# Mutating a minibinder against a Leptospira nucleotidyltransferase

The target, a nucleotidyltransferase from Leptospira (possibly one domain of it): MDLDLENLKEQIVALVHPRKIILFGSRANGTANDQSDYDILILMQNGTNKRAIAQFLYQNIENVDKPYDFIVATEETIEKYSNFPHLVYFHALKDGIELYAS

The starting minibinder, 93 residues long: MSEKIRKLKALIREALAGAERILNYLASRIGKLTPDQLRFFENFVKLYNASVALMNSGSEDERALRKAYVALRKYIRFYLRVYRDDDPPVPVK

Folding the sequences together gives this model.
């Protein structure tokens, strides 16, 4: 339904082939405005170099005229941090909108 | 001046403050930057200066202001996710 979000999701899938993509934050909970970030959790398999994935995404995503933030996580990241309400992983998994699952 | 423009300018001021902190840090360690980090720094300086000039002009061009804001946020996020020296878990906003 949101064309900017669909475009962003399609590019992420093509570029890095993630396990899951989860929208969280204000755009997921209905508190966003036109200039709110797309906050995107990108779940990759264990062994993935998270920095390299983030760098590749930021360098190759095109034609997005809204702010976005890519949070790359692995299964290990989730195991370590998903139970801490002060961290994004808790909320992304609890209340996030799954945009893609492989 | 519309409410939308006023809010967008407030967001740009916030982004410029964040950008300035990052740029000052990178400048303080300029001799330790890799070639890619130096290119990032130089491009971020250009964006910062152009954005300051746009704000100082008093522009109410919504498209130009939005482009500046999106670009500033992109550079700030790139730094935080790619070039920070540590890899901390990400706190909620």
């Amino acid at each position: 339904m949101d064309l900017d979000l669909e475009n962003l999701k399609e590019q992420i899938v093509a570029l890095v082939h993630p396990r899951k993509i989860i929208l969280f934050g204000s755009r997921a909970n209905g508190t966003a405005n036109d200039q709110s970030d797309y906050d995107i959790l990108i779940l990759m398999q264990n062994g993935t170099n998270k920095r390299a994935i983030a760098q590749f995404l930021y360098q190759n995503i095109e034609n997005v005229d809204k702010p976005y933030d890519f949070i790359v996580a692995t299964e290990e990241t989730i195991e370590k941090y998903s139970n801490f309400p002060h961290l994004v992983y808790f909320h992304a998994l609890k209340d996030g909108i799954e945009l893609y699952a492989s | 001046m519309s409410e939308k423009i006023r809010k967008l300018k407030a967001l740009i001021r916030e982004a410029l403050a964040g950008a300035e902190r990052i740029l000052n840090y990178l400048a303080s360690r300029i001799g330790k930057l890799t070639p890619d980090q130096l290119r990032f720094f130089e491009n971020f300086v250009k964006l910062y200066n152009a954005s300051v000039a746009l704000m100082n002009s008093g522009s109410e061009d919504e498209r130009a202001l939005r482009k500046a804001y999106v670009a500033l946020r992109k550079y700030i996020r790139f730094y935080l996710r790619v070039y920070r020296d540590d890899d901390p878990p990400v706190p909620v906003k």

The site on the target centred on a helix carrying K50, R51, Q55 and Y58 and a strand running from Y68 to I71. Around these lay an acidic stretch (D34, D37 and D39, with Q35 among them), the V64–P67 loop and the P85–H91 segment. The starting binder engaged the site mainly through helix 3 and its C-terminal tail, with a small contribution from helix 1.

All structures here were modelled, and every verdict on binding is a prediction drawn from them, not a measurement. Each round made one mutation in the best design so far, called the reference.

## 1. D87L

D87, in the binder's tail, formed a salt bridge with target K50. Relative to the reference, D87L did not appreciably alter the predicted association with the target, and it was not kept.

The leucine rested against target R51 instead, and binder D86 lost its backbone hydrogen bond to that arginine. The new packing may have roughly offset the lost polar contacts.

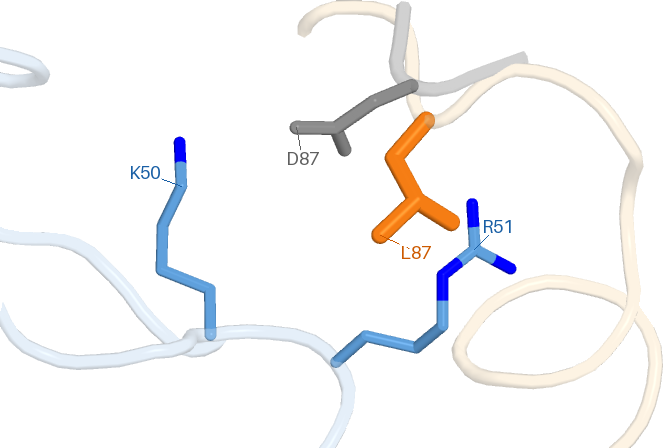
D87L, with the old side chain in gray, the new one in orange, and target K50 and R51 in blue. Only one of the repeated predictions is pictured each time, with dashes for its possible hydrogen bonds; only those that persist from model to model count as bonds in the text.

## 2. D85H

Nearby in the tail, D85 only grazed target R51. D85H appeared inconsequential for predicted binding, so the aspartate stayed.

H85 made a backbone hydrogen bond to R51. Such a bond needs no particular side chain, which may be why histidine offered no advantage.

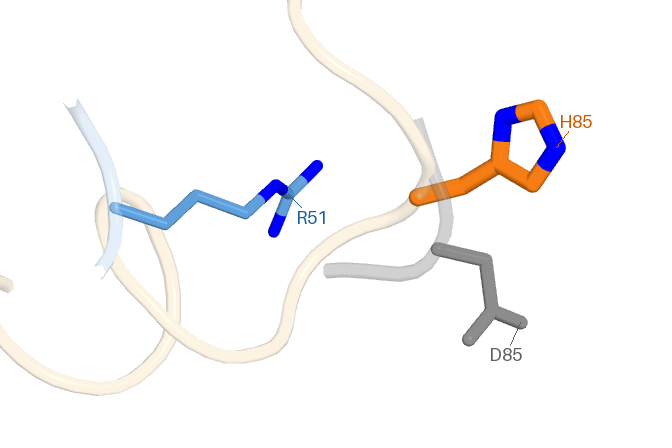
D85H beside target R51.

## 3. L8M

L8, on the binder's helix 1, was only just in reach of target Q35. With L8M, the binder was expected to bind the target much as before, and the reference was unchanged.

The longer methionine did settle against Q35, but a little extra contact with a polar loop residue was probably worth little.

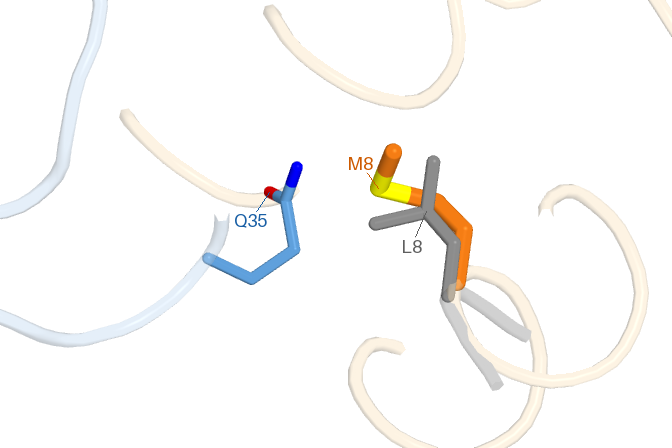
L8M beside target Q35.

## 4. R77Y

R77, on helix 3, formed salt bridges with target D37 and D69 and lay against Y58 and D69. The R77Y variant's predicted binding far outperformed the reference, and it became the new reference.

The tyrosine hydrogen-bonded to D37 and packed against target D37, Y58, Y68 and D69. Elsewhere, binder R66 gained a salt bridge to target D65 and binder K93 gained one to D69, while binder R73 lost its bridge to D37. A broad ring seems to have filled this spot better than a flexible arginine, with other basic residues left to pair with the acids.

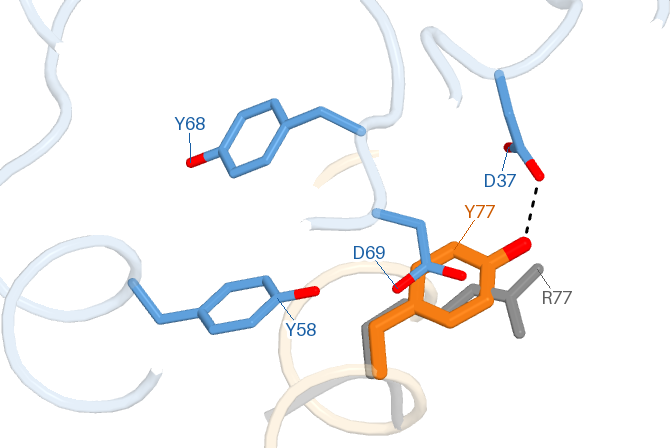
R77Y among target D37, Y58, Y68 and D69.

## 5. R81V

One turn along helix 3, R81 lay against target Y58 and I71 and formed a salt bridge with D69. Relative to the reference, R81V greatly weakened the predicted association and was rejected.

The variant could not be placed on the target with confidence, so its contacts are unknown. A short, neutral valine presumably supplied neither the reach nor the charge of arginine.

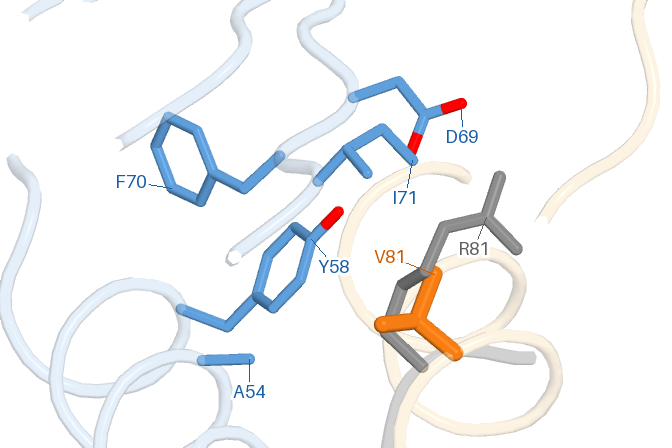
R81V with target A54, Y58, D69, F70 and I71.

## 6. Y77I

Binder Y77 hydrogen-bonded to target D37 and touched D37, Y58, Y68 and D69. Y77I appeared highly detrimental to predicted binding, and the tyrosine stayed.

Isoleucine held on to only Y58 and D69. Binder R73 regained its bridge to D37 and binder K74 picked up Y68, but K74 lost its hydrogen bond to the Y58 backbone, and binder R66 and Y69 came away from target D65 and P67. A compact, branched side chain probably could not cover the surface that the ring had.

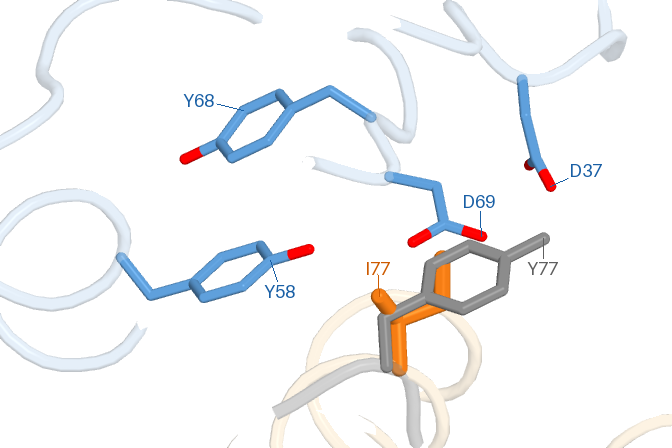
Y77I among target D37, Y58, Y68 and D69.

## 7. R73K

In the reference, R73 on helix 3 touched only target P67. With R73K, the binder was predicted to bind the target more avidly, and the mutation was carried forward.

Lysine kept the P67 contact and formed a salt bridge with target D37. Binder V70 gained contact with target D65, while binder R66 lost its bridge to that residue. The smaller lysine head group may have reached D37 more easily than a guanidinium could with binder Y77 alongside.

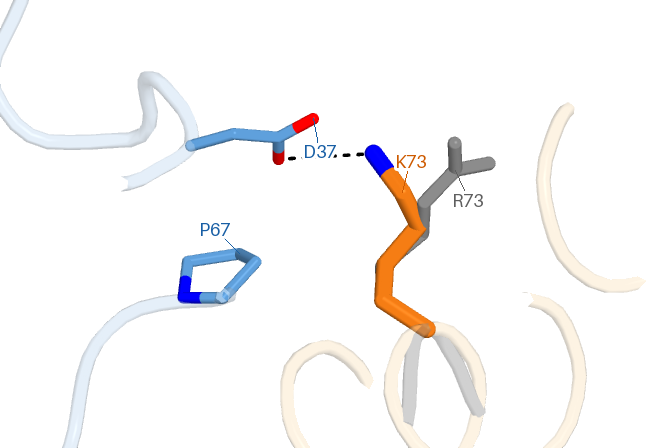
R73K with target D37 and P67.

## 8. L11S

L11, on helix 1, rested against target Q35. In predicted binding, the L11S variant outperformed the reference and replaced it.

Serine still touched Q35, and binder Y69 now packed against that glutamine and hydrogen-bonded to its backbone. In exchange, binder R66 lost its polar contacts with target D34 and Q35, and binder V70 lost contact with target P67. Shrinking residue 11 may have helped indirectly, by making room for Y69.

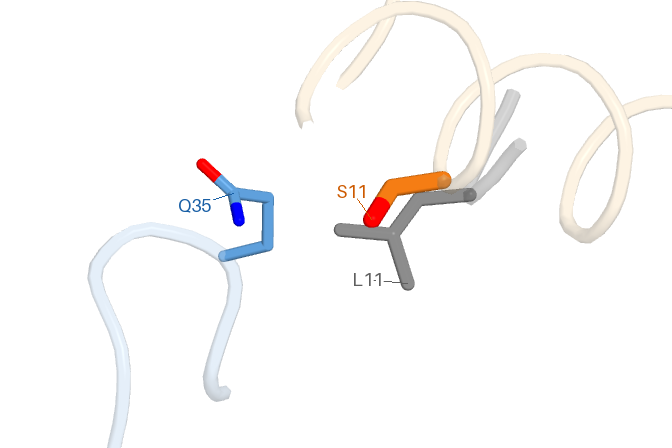
L11S beside target Q35.

## 9. Y77N

Binder Y77 still spanned target D37, Y58, Y68 and D69, with a hydrogen bond to D37. Relative to the reference, Y77N weakened the modelled association and was dropped.

Asparagine touched Y58 and D69 and found a hydrogen bond to the Y68 backbone, but it did not reach D37. Binder R66 also left target D65. The new polar bond apparently did not make up for the missing ring.

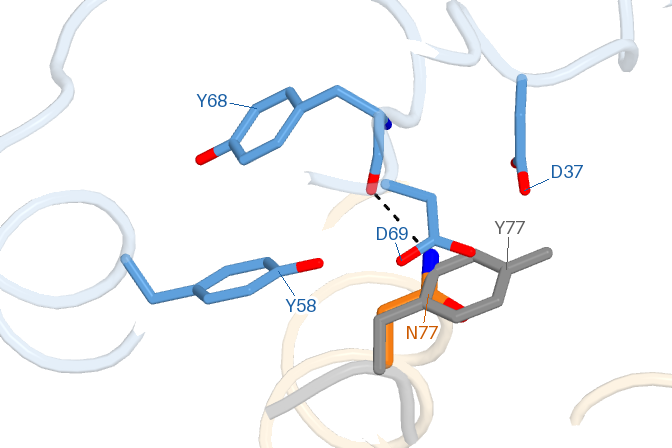
Y77N among target D37, Y58, Y68 and D69.

## 10. D86L

D86, in the tail, made only glancing contact with target R51 in this reference. D86L appeared detrimental to predicted binding, so the aspartate was retained.

L86 made a backbone hydrogen bond to R51 and no contact was lost, so the contacts do not explain the result. One possibility is that a negative charge near target K50 and R51 helped at a distance.

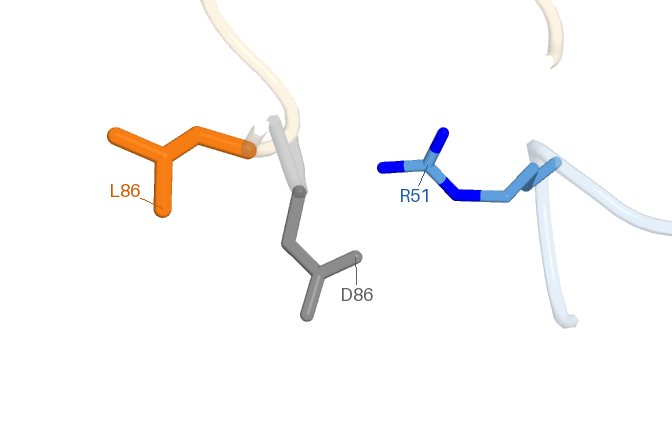
D86L beside target R51.

## 11. F78M

F78, on helix 3, leaned on target Q55 and Y58. With F78M, the binder was expected to bind more avidly, and this variant became the reference.

Methionine kept only the Y58 contact, while binder Y83 gained a hydrogen bond to Q55. Removing the rigid ring may have freed Q55 for a polar partner while leaving enough hydrophobic surface against Y58.

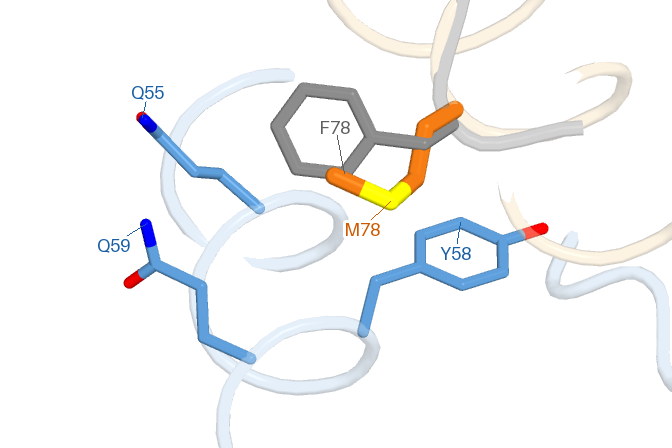
F78M with target Q55, Y58 and Q59.

## 12. Y77H

Binder Y77 had its hydrogen bond to target D37 and its packing against D37, Y58, Y68 and D69. The Y77H variant's computed binding paralleled the reference, which kept its tyrosine.

Histidine touched Y58 and D69 and hydrogen-bonded to the Y68 backbone. Asparagine had the same partners and lost ground, so the partners alone cannot account for the difference. The likeliest reading is that a flat aromatic ring mattered here more than the bond to D37.

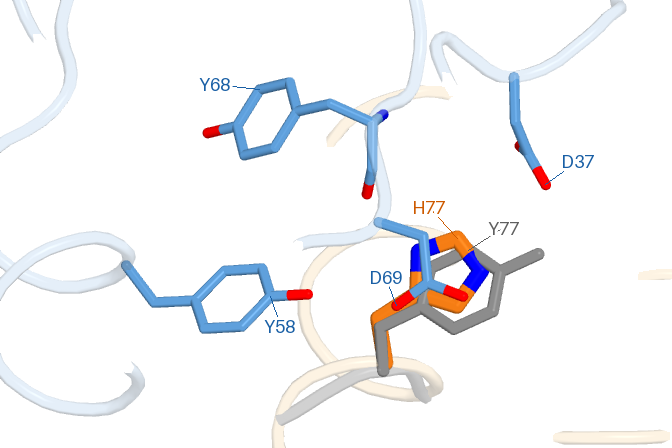
Y77H among target D37, Y58, Y68 and D69.

## 13. K74F

K74, on helix 3, lay along target Y58 and hydrogen-bonded to its backbone. Relative to the reference, K74F weakened the predicted association and was not kept.

Phenylalanine touched more of the target, reaching V64 and F70 as well as Y58, but it could not donate the hydrogen bond. Binder R66 also lost contact with target D65. The lysine's polar anchor was probably worth more than the added hydrophobic packing.

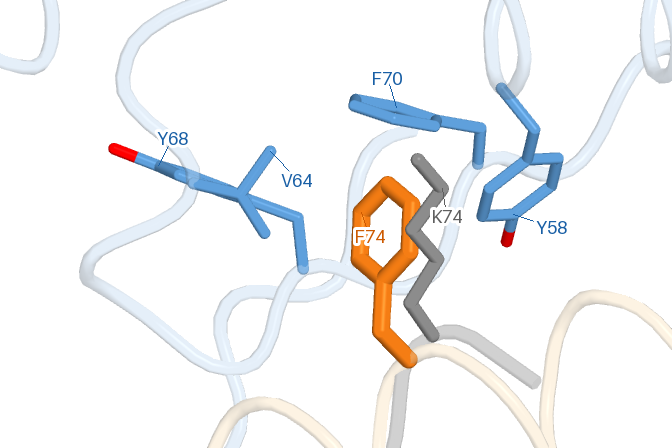
K74F with target Y58, V64, Y68 and F70.

## 14. V92A

Near the end of the tail, V92 shared a backbone-to-backbone hydrogen bond with target H86 and nestled against H86, L87, V88 and H91. V92A appeared to have little consequence for predicted binding, and valine remained.

Alanine preserved the backbone bond but packed only against L87, and binder D87 lost its salt bridge to target K50. This suggests that the main chain did most of the work at position 92.

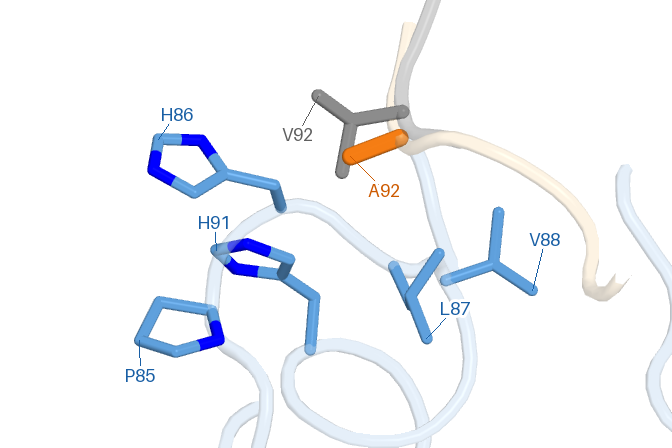
V92A with target P85, H86, L87, V88 and H91.

## 15. V92N

The same binder valine, with its backbone bond to target H86 and its packing on the surrounding residues, was next changed to asparagine. With V92N, the binder was predicted to bind about as before, so the reference stood.

Asparagine kept the backbone bond and touched H86 and L87. It added hydrogen bonds to target H91 and to the backbones of P85, H86 and V88, while binder R66 traded target D65 for a bond to the D34 backbone. The new bonds may only have repaid the cost of taking those polar groups out of water.

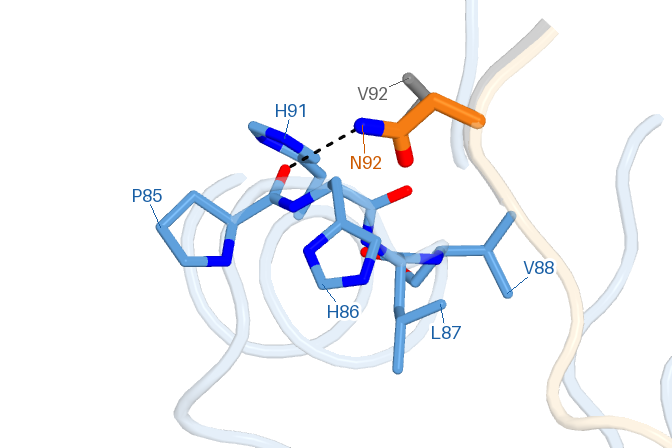
V92N with target P85, H86, L87, V88 and H91.

## 16. M78L

M78, on helix 3, had target Y58 as its only partner. The M78L variant's predicted binding was on a par with the reference, and methionine stayed.

Leucine also packed against Y58. Either nonaromatic hydrophobic side chain seemed able to do the job, with no special role for the sulfur.

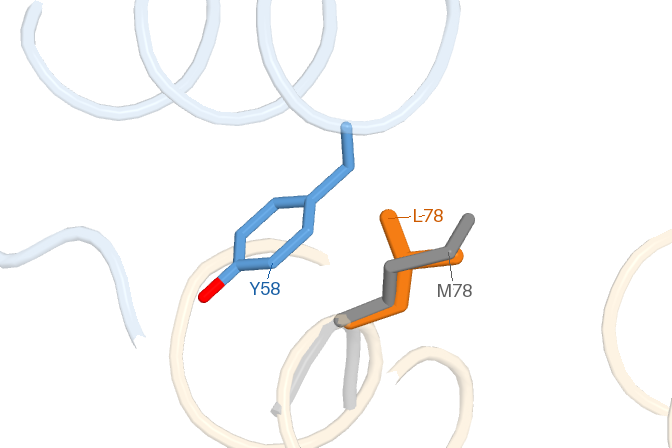
M78L beside target Y58.

## 17. R81I

Binder R81 still bridged to target D69 and lay against Y58 and I71. Relative to the reference, R81I sharply weakened the computed association and was rejected.

Isoleucine merely brushed target R51, A54, D69, F70 and I71, and the bridge from binder D87 to target K50 was lost. As with valine, a short branched side chain apparently could not replace arginine's packing and charge, though neither variant separated the two.

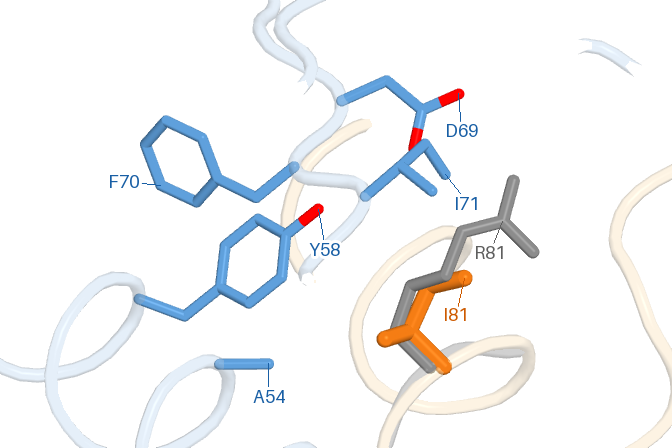
R81I with target A54, Y58, D69, F70 and I71.

## 18. P91I

P91, in the tail, skimmed target H86, L87 and V88. P91I appeared neutral for predicted binding and was not adopted.

Isoleucine stayed just as loosely in touch with the same residues. Neither side chain engaged the target much, and proline's rigidity did not seem essential.

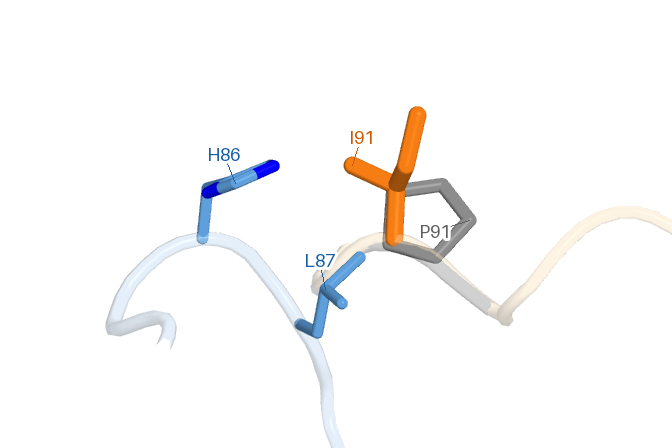
P91I with target H86 and L87.

## The final design and what the target wants

The best design overall came from round 11 and carried L11S, R73K, R77Y and F78M. Its interface was modelled with confidence, and its predicted binding was far better than that of the starting design.

Its sequence: MSEKIRKLKASIREALAGAERILNYLASRIGKLTPDQLRFFENFVKLYNASVALMNSGSEDERALRKAYVALKKYIYMYLRVYRDDDPPVPVK

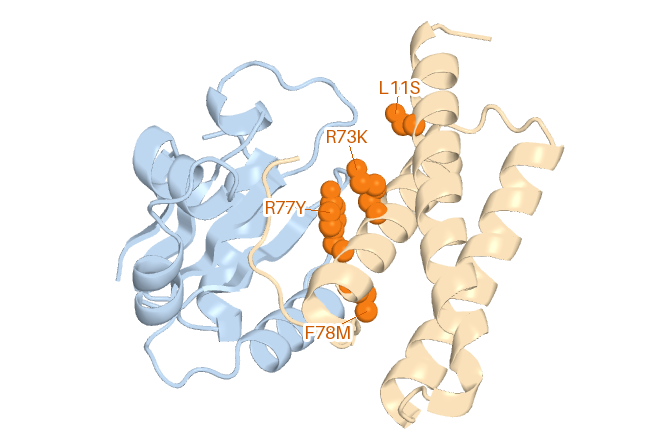
The whole final complex, with the target in pale blue, the binder in pale orange and the side chains that differ from the start as orange spheres.

The predictions favored a binder whose helix 3 covers target Y58 and D69 with an aromatic ring at position 77 (tyrosine or histidine) and a long, positive arginine at 81. Around that core they favored lysine at 74 to bond to the Y58 backbone, lysine at 73 to pair with target D37, and methionine or leucine at 78. A small serine at 11 was also preferred, probably because it let binder Y69 reach target Q35.

The binder's tail lay along target R51 and H86–Y89, held in good part by backbone hydrogen bonds. It tolerated the substitutions tried at 85, 87, 91 and 92, although aspartate did better than leucine at 86.

Above all, the predictions argued against β-branched aliphatic residues at binder positions 77 and 81, and less strongly against asparagine at 77 and phenylalanine at 74 or 78. Extra contacts alone were a poor guide, since neither the wider packing at 74 nor the added hydrogen bonds at 92 improved predicted binding.